Nanobody variants against a TIGR03067 domain-containing protein from Verrucomicrobiota

Target, a TIGR03067 domain-containing protein: MSASPNGTGPIDGIWELVRAELDGEVAPELLALKTEMELSAGAYVVRFDGVVESRGTFTQDGGPEENTLILRGTEGPNAGQVIPCIYQYVGDRLRVCYGLDGVAPTGFVTPAGADQYLASYRRMTLQE
Starting nanobody, numbered sequentially along the chain, as is the target: EVQLVESGGGLVQAGGSLRLSCVASGINSDLNGMAWYRQPPGNERDWVATIVSDRTAYADSVKGRFTVSRDNAKNTLYLQMNSLEPEDTATYYCWDFYKRIWGQGTLVTVSS

Predicted starting complex, target first:
């Protein structure tokens, strides 16, 4: 009786970007664009200031100690790309490290030249 | 291969104006998500302005003085810089954040 019909997972929600790093450097432009990531029932949406920039699907690979995501872009600049990620979720905070070259990151770091993006998010509360 | 080449830098007096250009060339050289950064002498590279789709954003230090724009027919990104101050002295770089490519830089010197 308490099961959610929408298949809500623990990382489902709307996530506000609060820090971004790319290849060893802070990337403040994404914060200035008011970047949001929505995760819902295997779909993702990225918005800049409420306007959709890209969409796709995601899957989570299982394992006792694996926190992995695979993003598959369907619309926008990353359409057709498969992006392996690792993530860490604690309370209302989510970190996702994206392997932009198609190789899964092994830690929440963005070494210079590794083509890795580390995004730190805070969960947004929707008004209803 | 996409290449980005900045131009339009030079010496300008405080209070003056300058327009920088960044020309993109090569296969897949669209300007979908672009930014300007600057590196003051002896300092780290700082974000200046971004243009993506129909959105722009600016660092607080340049708001109201700098304008980023692009001309897709010419594959060119622009930075119009008005009311220049000596602290705007830097090498200015364009950055394609979707392709993750830097330009080579153009030096702007603002004299008092």
């Amino acid at each position: 009786m308490s099961a959610s019909p929408n298949g809500t997972g623990p990382i489902d929600g709307i996530w506000e970007l609060v820090r971004a790093e790319l290849d060893g450097e802070v990337a403040p432009e994404l914060l200035a664009l008011k970047t949001e990531m929505e995760l819902s029932a295997g779909a993702y949406v990225v918005r800049f200031d409420g306007v959709v920039e890209s969409r796709g699907t995601f899957t989570q690979d299982g394992g006792p100690e694996e926190n992995t995501l695979i993003l598959r872009g369907t619309e926008g600049p990353n359409a057709g790309q498969v992006i392996p990620c690792i993530y860490q979720y604690v309370g209302d905070r989510l970190r996702v490290c994206y392997g932009l070259d198609g190789v899964a990151p092994t830690g929440f770091v963005t070494p210079a030249g590794a083509d890795q993006y580390l995004a730190s998010y805070r969960r947004m509360t929707l008004q209803e | 291969e996409v290449q980005l080449v900045e131009s339009g830098g030079g010496l300008v007096q405080a209070g003056g104006s300058l327009r920088l250009s960044c020309v993109a060339s090569g296969i897949n050289s669209d300007l979908n998500g672009m930014a300007w950064y600057r590196q003051p002498p002896g300092n780290e590279r700082d974000w200046v302005a971004t243009i993506v789709s129909d959105r722009t954003a600016y660092a607080d230090s340049v708001k109201g003085r700098f304008t980023v724009s692009r001309d897709n027919a010419k594959n060119t990104l622009y930075l119009q810089m008005n009311s220049l101050e000596p602290e705007d002295t830097a090498t200015y770089y364009c950055w394609d954040f979707y392709k993750r490519i830097w330009g080579q830089g153009t030096l702007v010197t603002v004299s008092s």

Structures and outcomes alike were computed, not measured: a model judged whether each substitution strengthened, weakened or preserved binding.

1. The first variant, R55Q with A57P, was a poorer predicted binder than the starting design. Both positions lie in CDR2. R55 had packed on target D49 and formed a salt bridge with it; Q55 instead made an H-bond to the backbone of target F48. P57 kept the contact of A57 with target A32 and added L33, while binder N32 gained an H-bond to target E53. Q55 is uncharged and could not keep the salt bridge, which may have mattered, but the two substitutions were not separated. The starting design remained the current lead.

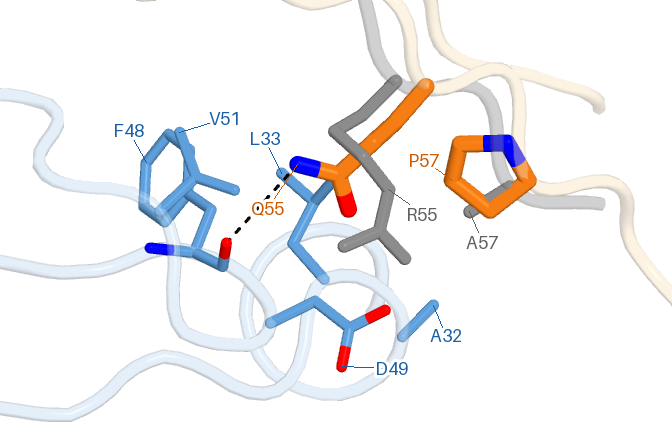
Close-up of R55Q and A57P, with old side chains in gray, new ones in orange and target residues A32, L33, F48, D49 and V51 in blue. Each close-up shows one of several predicted models, with close polar atoms joined by dashes; a bond that most other predictions lack is treated as absent in the text.

2. Y98G, in CDR3, was predicted to be strongly deleterious. In the current lead, Y98 made an H-bond to target E53 and packed on target P77. The model could not place the variant reliably, so no new contacts can be read. Glycine has no side chain with which to replace either interaction, which probably explains much of the loss. Y98 was kept.

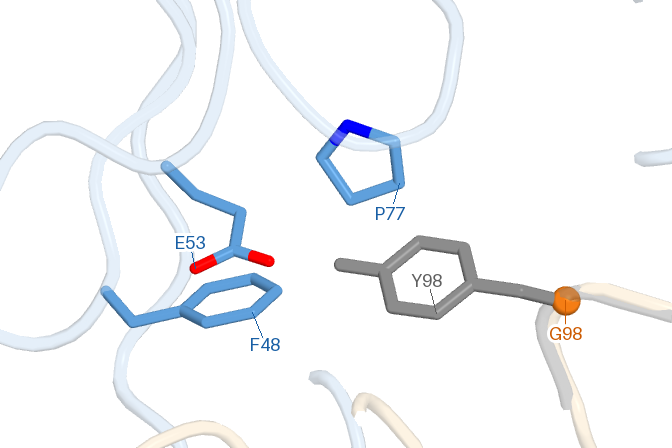
Close-up of Y98G laid onto the earlier design's pose, with target residues F48, E53 and P77.

3. S53Y and A57Q were introduced together in CDR2, and predicted binding was greatly reduced. Before the change, S53 made only slight contact with target E53, and A57 packed on target A32. Afterwards the predicted complex was too uncertain to show what Y53 or Q57 did. Both new side chains are much larger than the old ones, so crowding is a possible cause, though the pair does not show which was responsible. The lead did not change.

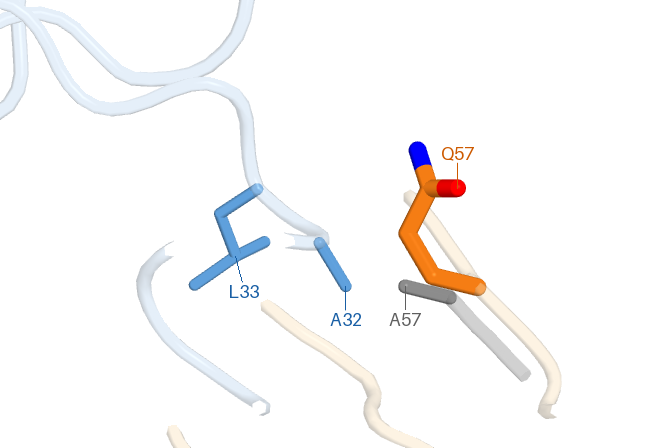
Close-up of A57Q, with target residues A32 and L33.

4. A57I, tested alone, was less likely to bind, by the model. I57 still packed on target A32 and also reached L33, and R55 gained an H-bond to the backbone of target F48. On contacts alone this looks like an improvement, so they do not explain the result. One inference is that the bulkier side chain fits less comfortably than alanine at this spot. A57 stayed in the lead.

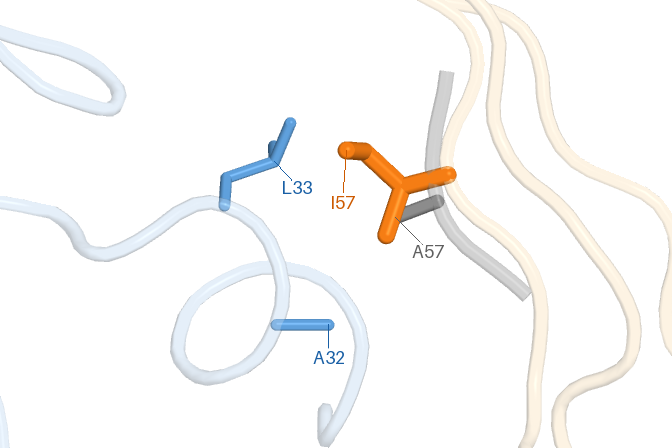
Close-up of A57I, with target residues A32 and L33.

5. The CDR2 pair S53E and R55S was predicted to be far worse than the current lead. S53 had lightly touched target E53, while R55 had packed on target D49 and formed a salt bridge with it. No dependable arrangement emerged for the variant. E53 on the binder would bring a negative charge towards the target's own E53, and S55 has no charge to offer D49; either could have contributed, and the test does not divide the blame. Neither substitution was carried forward.

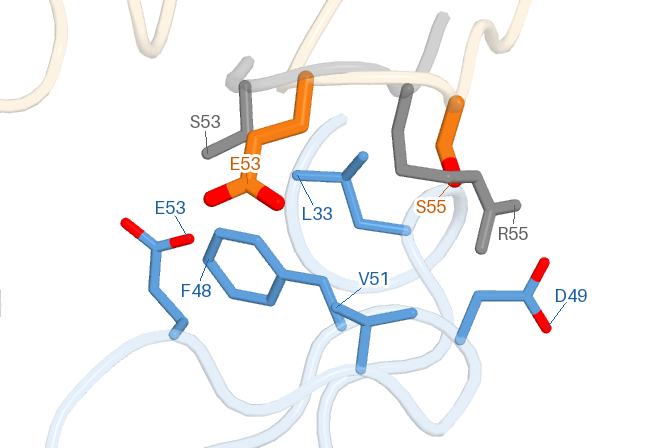
Close-up of S53E and R55S, with target residues L33, F48, D49, V51 and E53.

6. Y98Q with R100N, both in CDR3, made a much poorer predicted binder. Y98 had supplied the H-bond to target E53 and the packing on P77. R100 had packed on target L22, L100 and D115, with a salt bridge to D115. With both replaced, the model lost a trustworthy pose. The variant gave up an aromatic ring and a positive charge at once, a plausible reason for the large drop, but the share of each is unknown. The lead kept Y98 and R100.

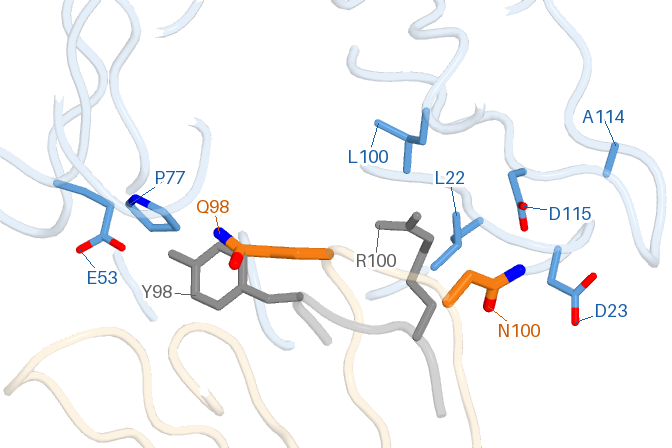
Close-up of Y98Q and R100N, with target residues L22, D23, E53, P77, L100, A114 and D115.

7. S53Y returned, this time with R100V, and the model again predicted a large loss of binding. S53 had made only marginal contact with target E53, whereas R100 had packed on target L22, L100 and D115 and paired its charge with D115. The new contacts could not be resolved. Valine can offer nonpolar contact but cannot form a salt bridge, which may be part of the problem; S53Y may be another part. The current lead was unaltered.

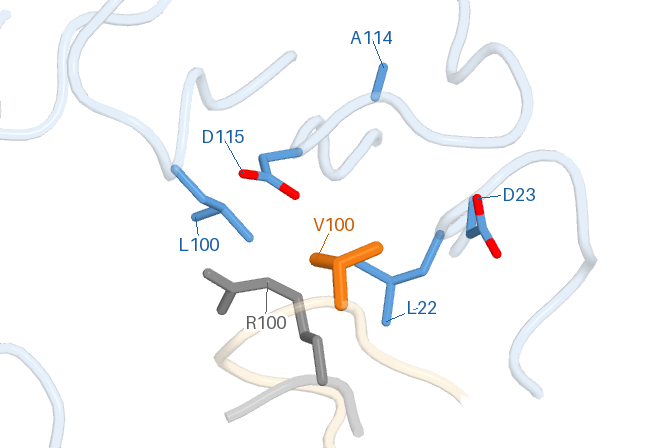
Close-up of R100V, with target residues L22, D23, L100, A114 and D115.

8. V52F, in CDR2, was predicted to be neutral. V52 had packed on target L33 and F48, and F52 packed on the same two residues. Elsewhere, R55 lost its packing on target D49. The likely reason for the small effect is that one nonpolar side chain replaced another against a nonpolar surface. With no predicted gain, the substitution was not adopted.

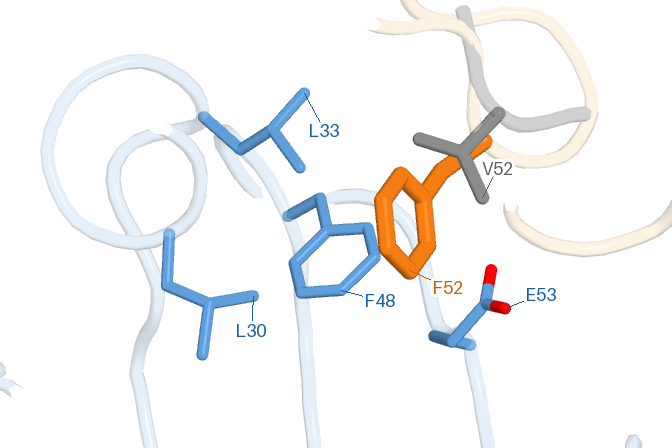
Close-up of V52F, with target residues L30, L33, F48 and E53.

9. V52E, at the same CDR2 position, was predicted to be severely deleterious. The valine's packing on target L33 and F48 was replaced by a side chain whose position the model could not settle. A negative charge is poorly suited to a nonpolar patch of leucine and phenylalanine, and that mismatch is the simplest inference. V52 remained in the lead.

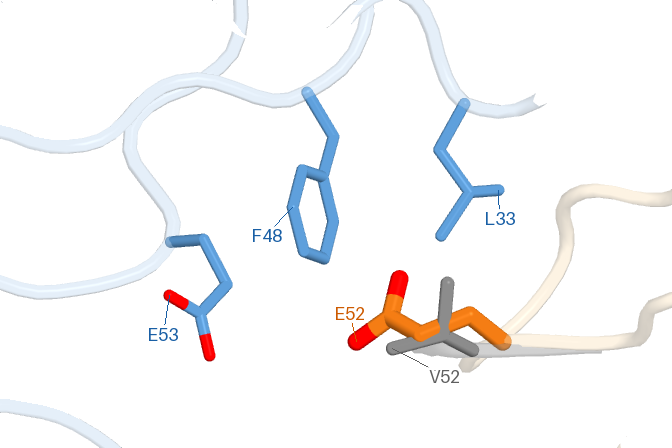
Close-up of V52E, with target residues L33, F48 and E53.

10. T50Q, near the start of CDR2, left the design far less likely to bind, by the model. T50 had packed on target L33. No contacts can be assigned to Q50, because the predicted complex was not reliable. Glutamine is longer than threonine and polar at its tip, so it may be both too large and too polar beside a leucine. The lead retained T50.

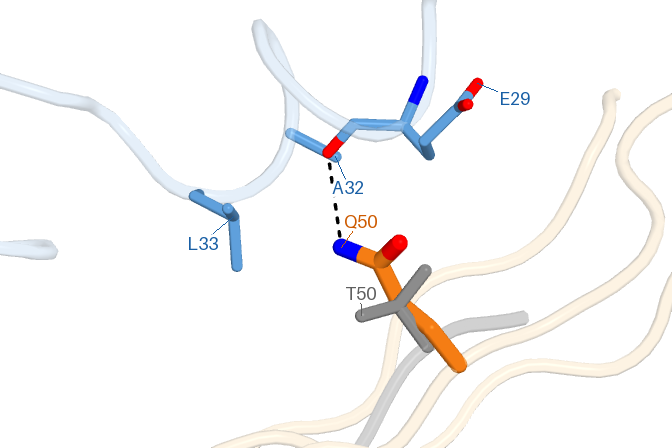
Close-up of T50Q, with target residues E29, A32 and L33.

11. R55I, in CDR2, was a better predicted binder than the current lead. The packing and salt bridge between R55 and target D49 disappeared, and I55 packed on target F48 and V51 instead. The nonpolar contact apparently more than repaid the lost charge pairing, something the polar Q55, tried earlier alongside A57P, may have been unable to do. R55I was carried forward, making this variant the new lead.

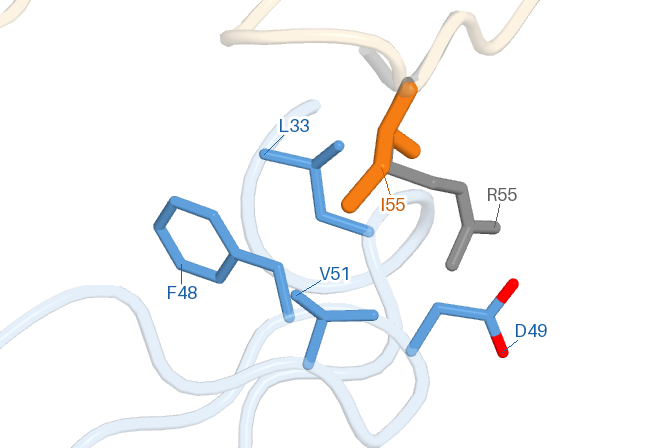
Close-up of R55I, with target residues L33, F48, D49 and V51.

12. Y98D, made in the I55 lead, was predicted to reduce binding sharply. Y98 now packed on both E53 and P77 of the target, as well as making its H-bond to E53. The variant yielded no pose firm enough to interpret. Aspartate lacks the aromatic ring and would set a negative charge near the negative E53, a likely source of repulsion. The I55 design stayed in front.

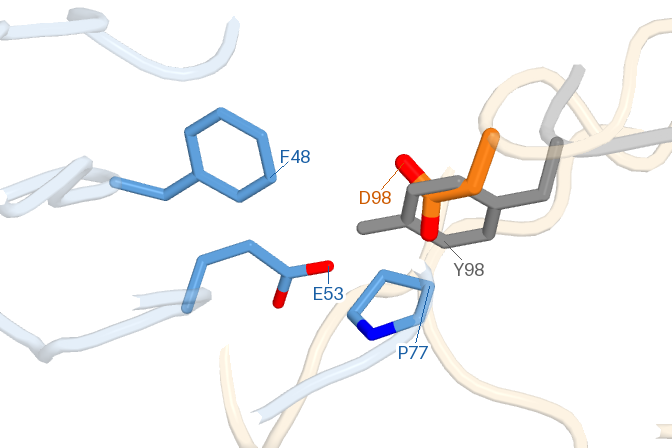
Close-up of Y98D, with target residues F48, E53 and P77.

13. R100N, now on its own in CDR3, was again predicted to be strongly deleterious. R100 had packed on target L22, L100 and D115 and held a salt bridge with D115; what N100 did could not be established. Asparagine is polar but uncharged, and shorter than arginine, so loss of the charge pairing is a reasonable explanation. This variant showed that replacing R100 alone was enough for a large predicted loss. R100 was retained.

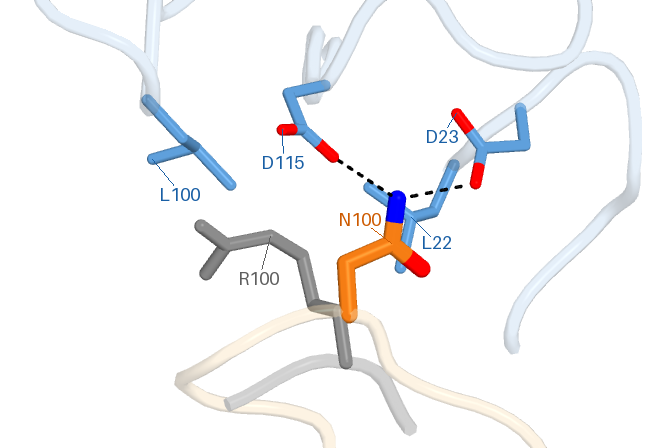
Close-up of R100N, with target residues L22, D23, L100 and D115.

14. T50Y, in CDR2, was a far poorer predicted binder. T50's packing on target L33 gave way to an arrangement too uncertain to describe. Tyrosine brings a large aromatic ring, and as with the longer Q50, its size may simply have been too much for the position. The lead still carried T50 and I55.

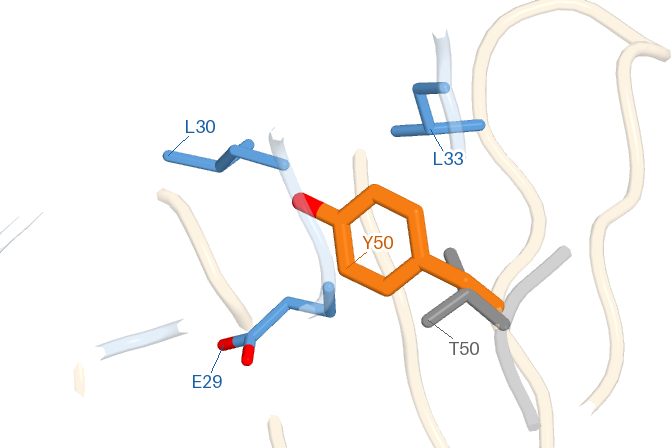
Close-up of T50Y, with target residues E29, L30 and L33.

15. With T50A, predicted binding was improved. A50 kept the packing on target L33 that T50 had made. Around it, binder A57 gained contact with L33, and F97 packed on target L30 and L33. A smaller, fully nonpolar side chain may suit this leucine-lined spot better than threonine. T50A joined R55I in the new lead.

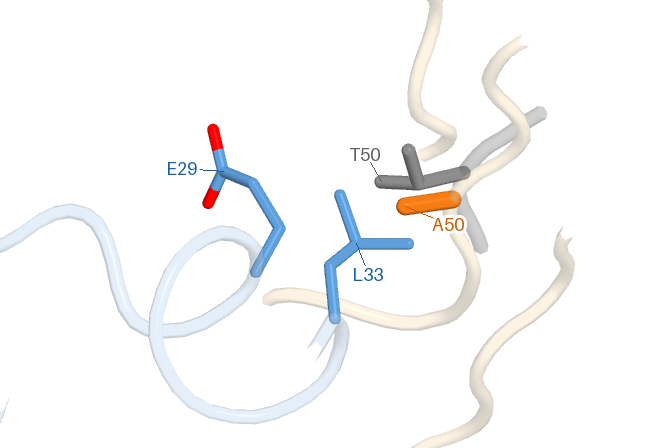
Close-up of T50A, with target residues E29 and L33.

16. F97W, in CDR3, left predicted binding about the same. F97 had packed on target L30 and L33; W97 kept both and added E29 and F48. The extra contacts brought no predicted benefit, and the model gives no clear reason why. Both side chains are large and aromatic, which may be what the position chiefly needs. F97 was kept.

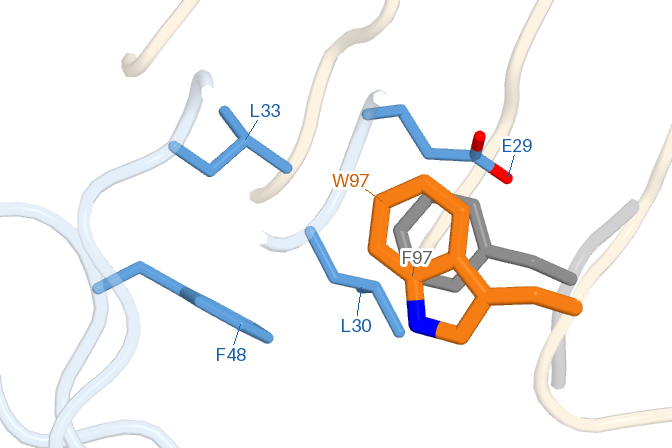
Close-up of F97W, with target residues E29, L30, L33 and F48.

17. N32L in CDR1 and V52A in CDR2, tested together, were predicted to be beneficial. N32 had held no steady contact with the target, while L32 packed on P77. V52 had packed on target L33 and F48; A52 kept only F48. Nearby, S53 gained an H-bond to target E53, and I55 packed on L33. New nonpolar contact from L32 may have helped, but the two substitutions were not isolated. Both were carried forward.

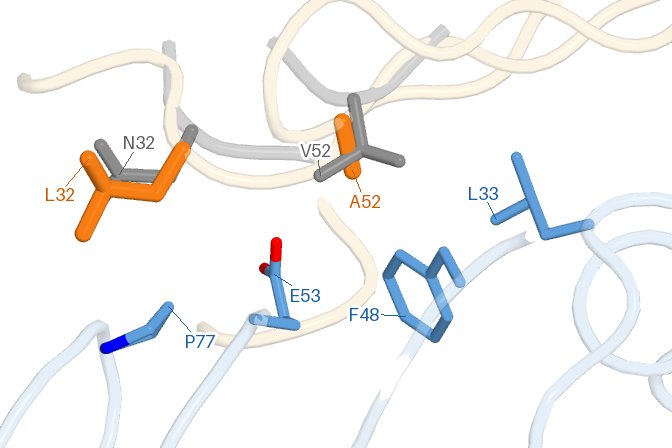
Close-up of N32L and V52A, with target residues L33, F48, E53 and P77.

The best design overall was this last variant, which combined N32L, T50A, V52A and R55I and was a far better predicted binder than the starting nanobody.

Final nanobody: EVQLVESGGGLVQAGGSLRLSCVASGINSDLLGMAWYRQPPGNERDWVAAIASDITAYADSVKGRFTVSRDNAKNTLYLQMNSLEPEDTATYYCWDFYKRIWGQGTLVTVSS

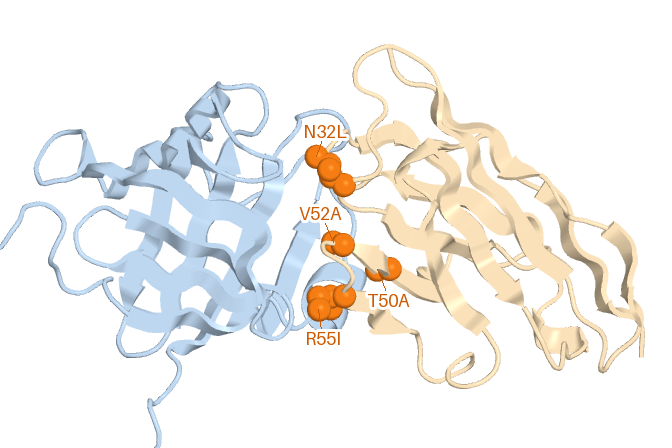
The whole final complex, with the target in pale blue, the binder in pale orange and the side chains that differ from the start as orange spheres.

What this target wants from a binder, as far as the predictions go, is a largely nonpolar CDR2 surface flanked by specific polar contacts from CDR3. They favor Y98, which meets target E53 and P77, and R100, whose positive charge pairs with D115; every replacement tried at either position was strongly disfavored, alone or in a pair. Position 97 calls for a large aromatic side chain, with F and W about equal.

In CDR2, the predictions favor a small side chain at 50, where A beat T while Q and Y failed, and alanine at 57, where I was worse alone and P and Q fared badly in pairs. Position 55 favors nonpolar isoleucine over a salt bridge with D49. Position 52 accepts F as readily as V but not the charged E. A52 and L32 were favored only together, so their separate value is open. S53 is the cautious choice, since Y and E there failed only in company. Y37, W47 and W95 also touch the target in the final model, but were never varied. Above all, the predictions advise against bulk at 50 and 57, negative charge at 52 and 98, and loss of the positive charge at 100.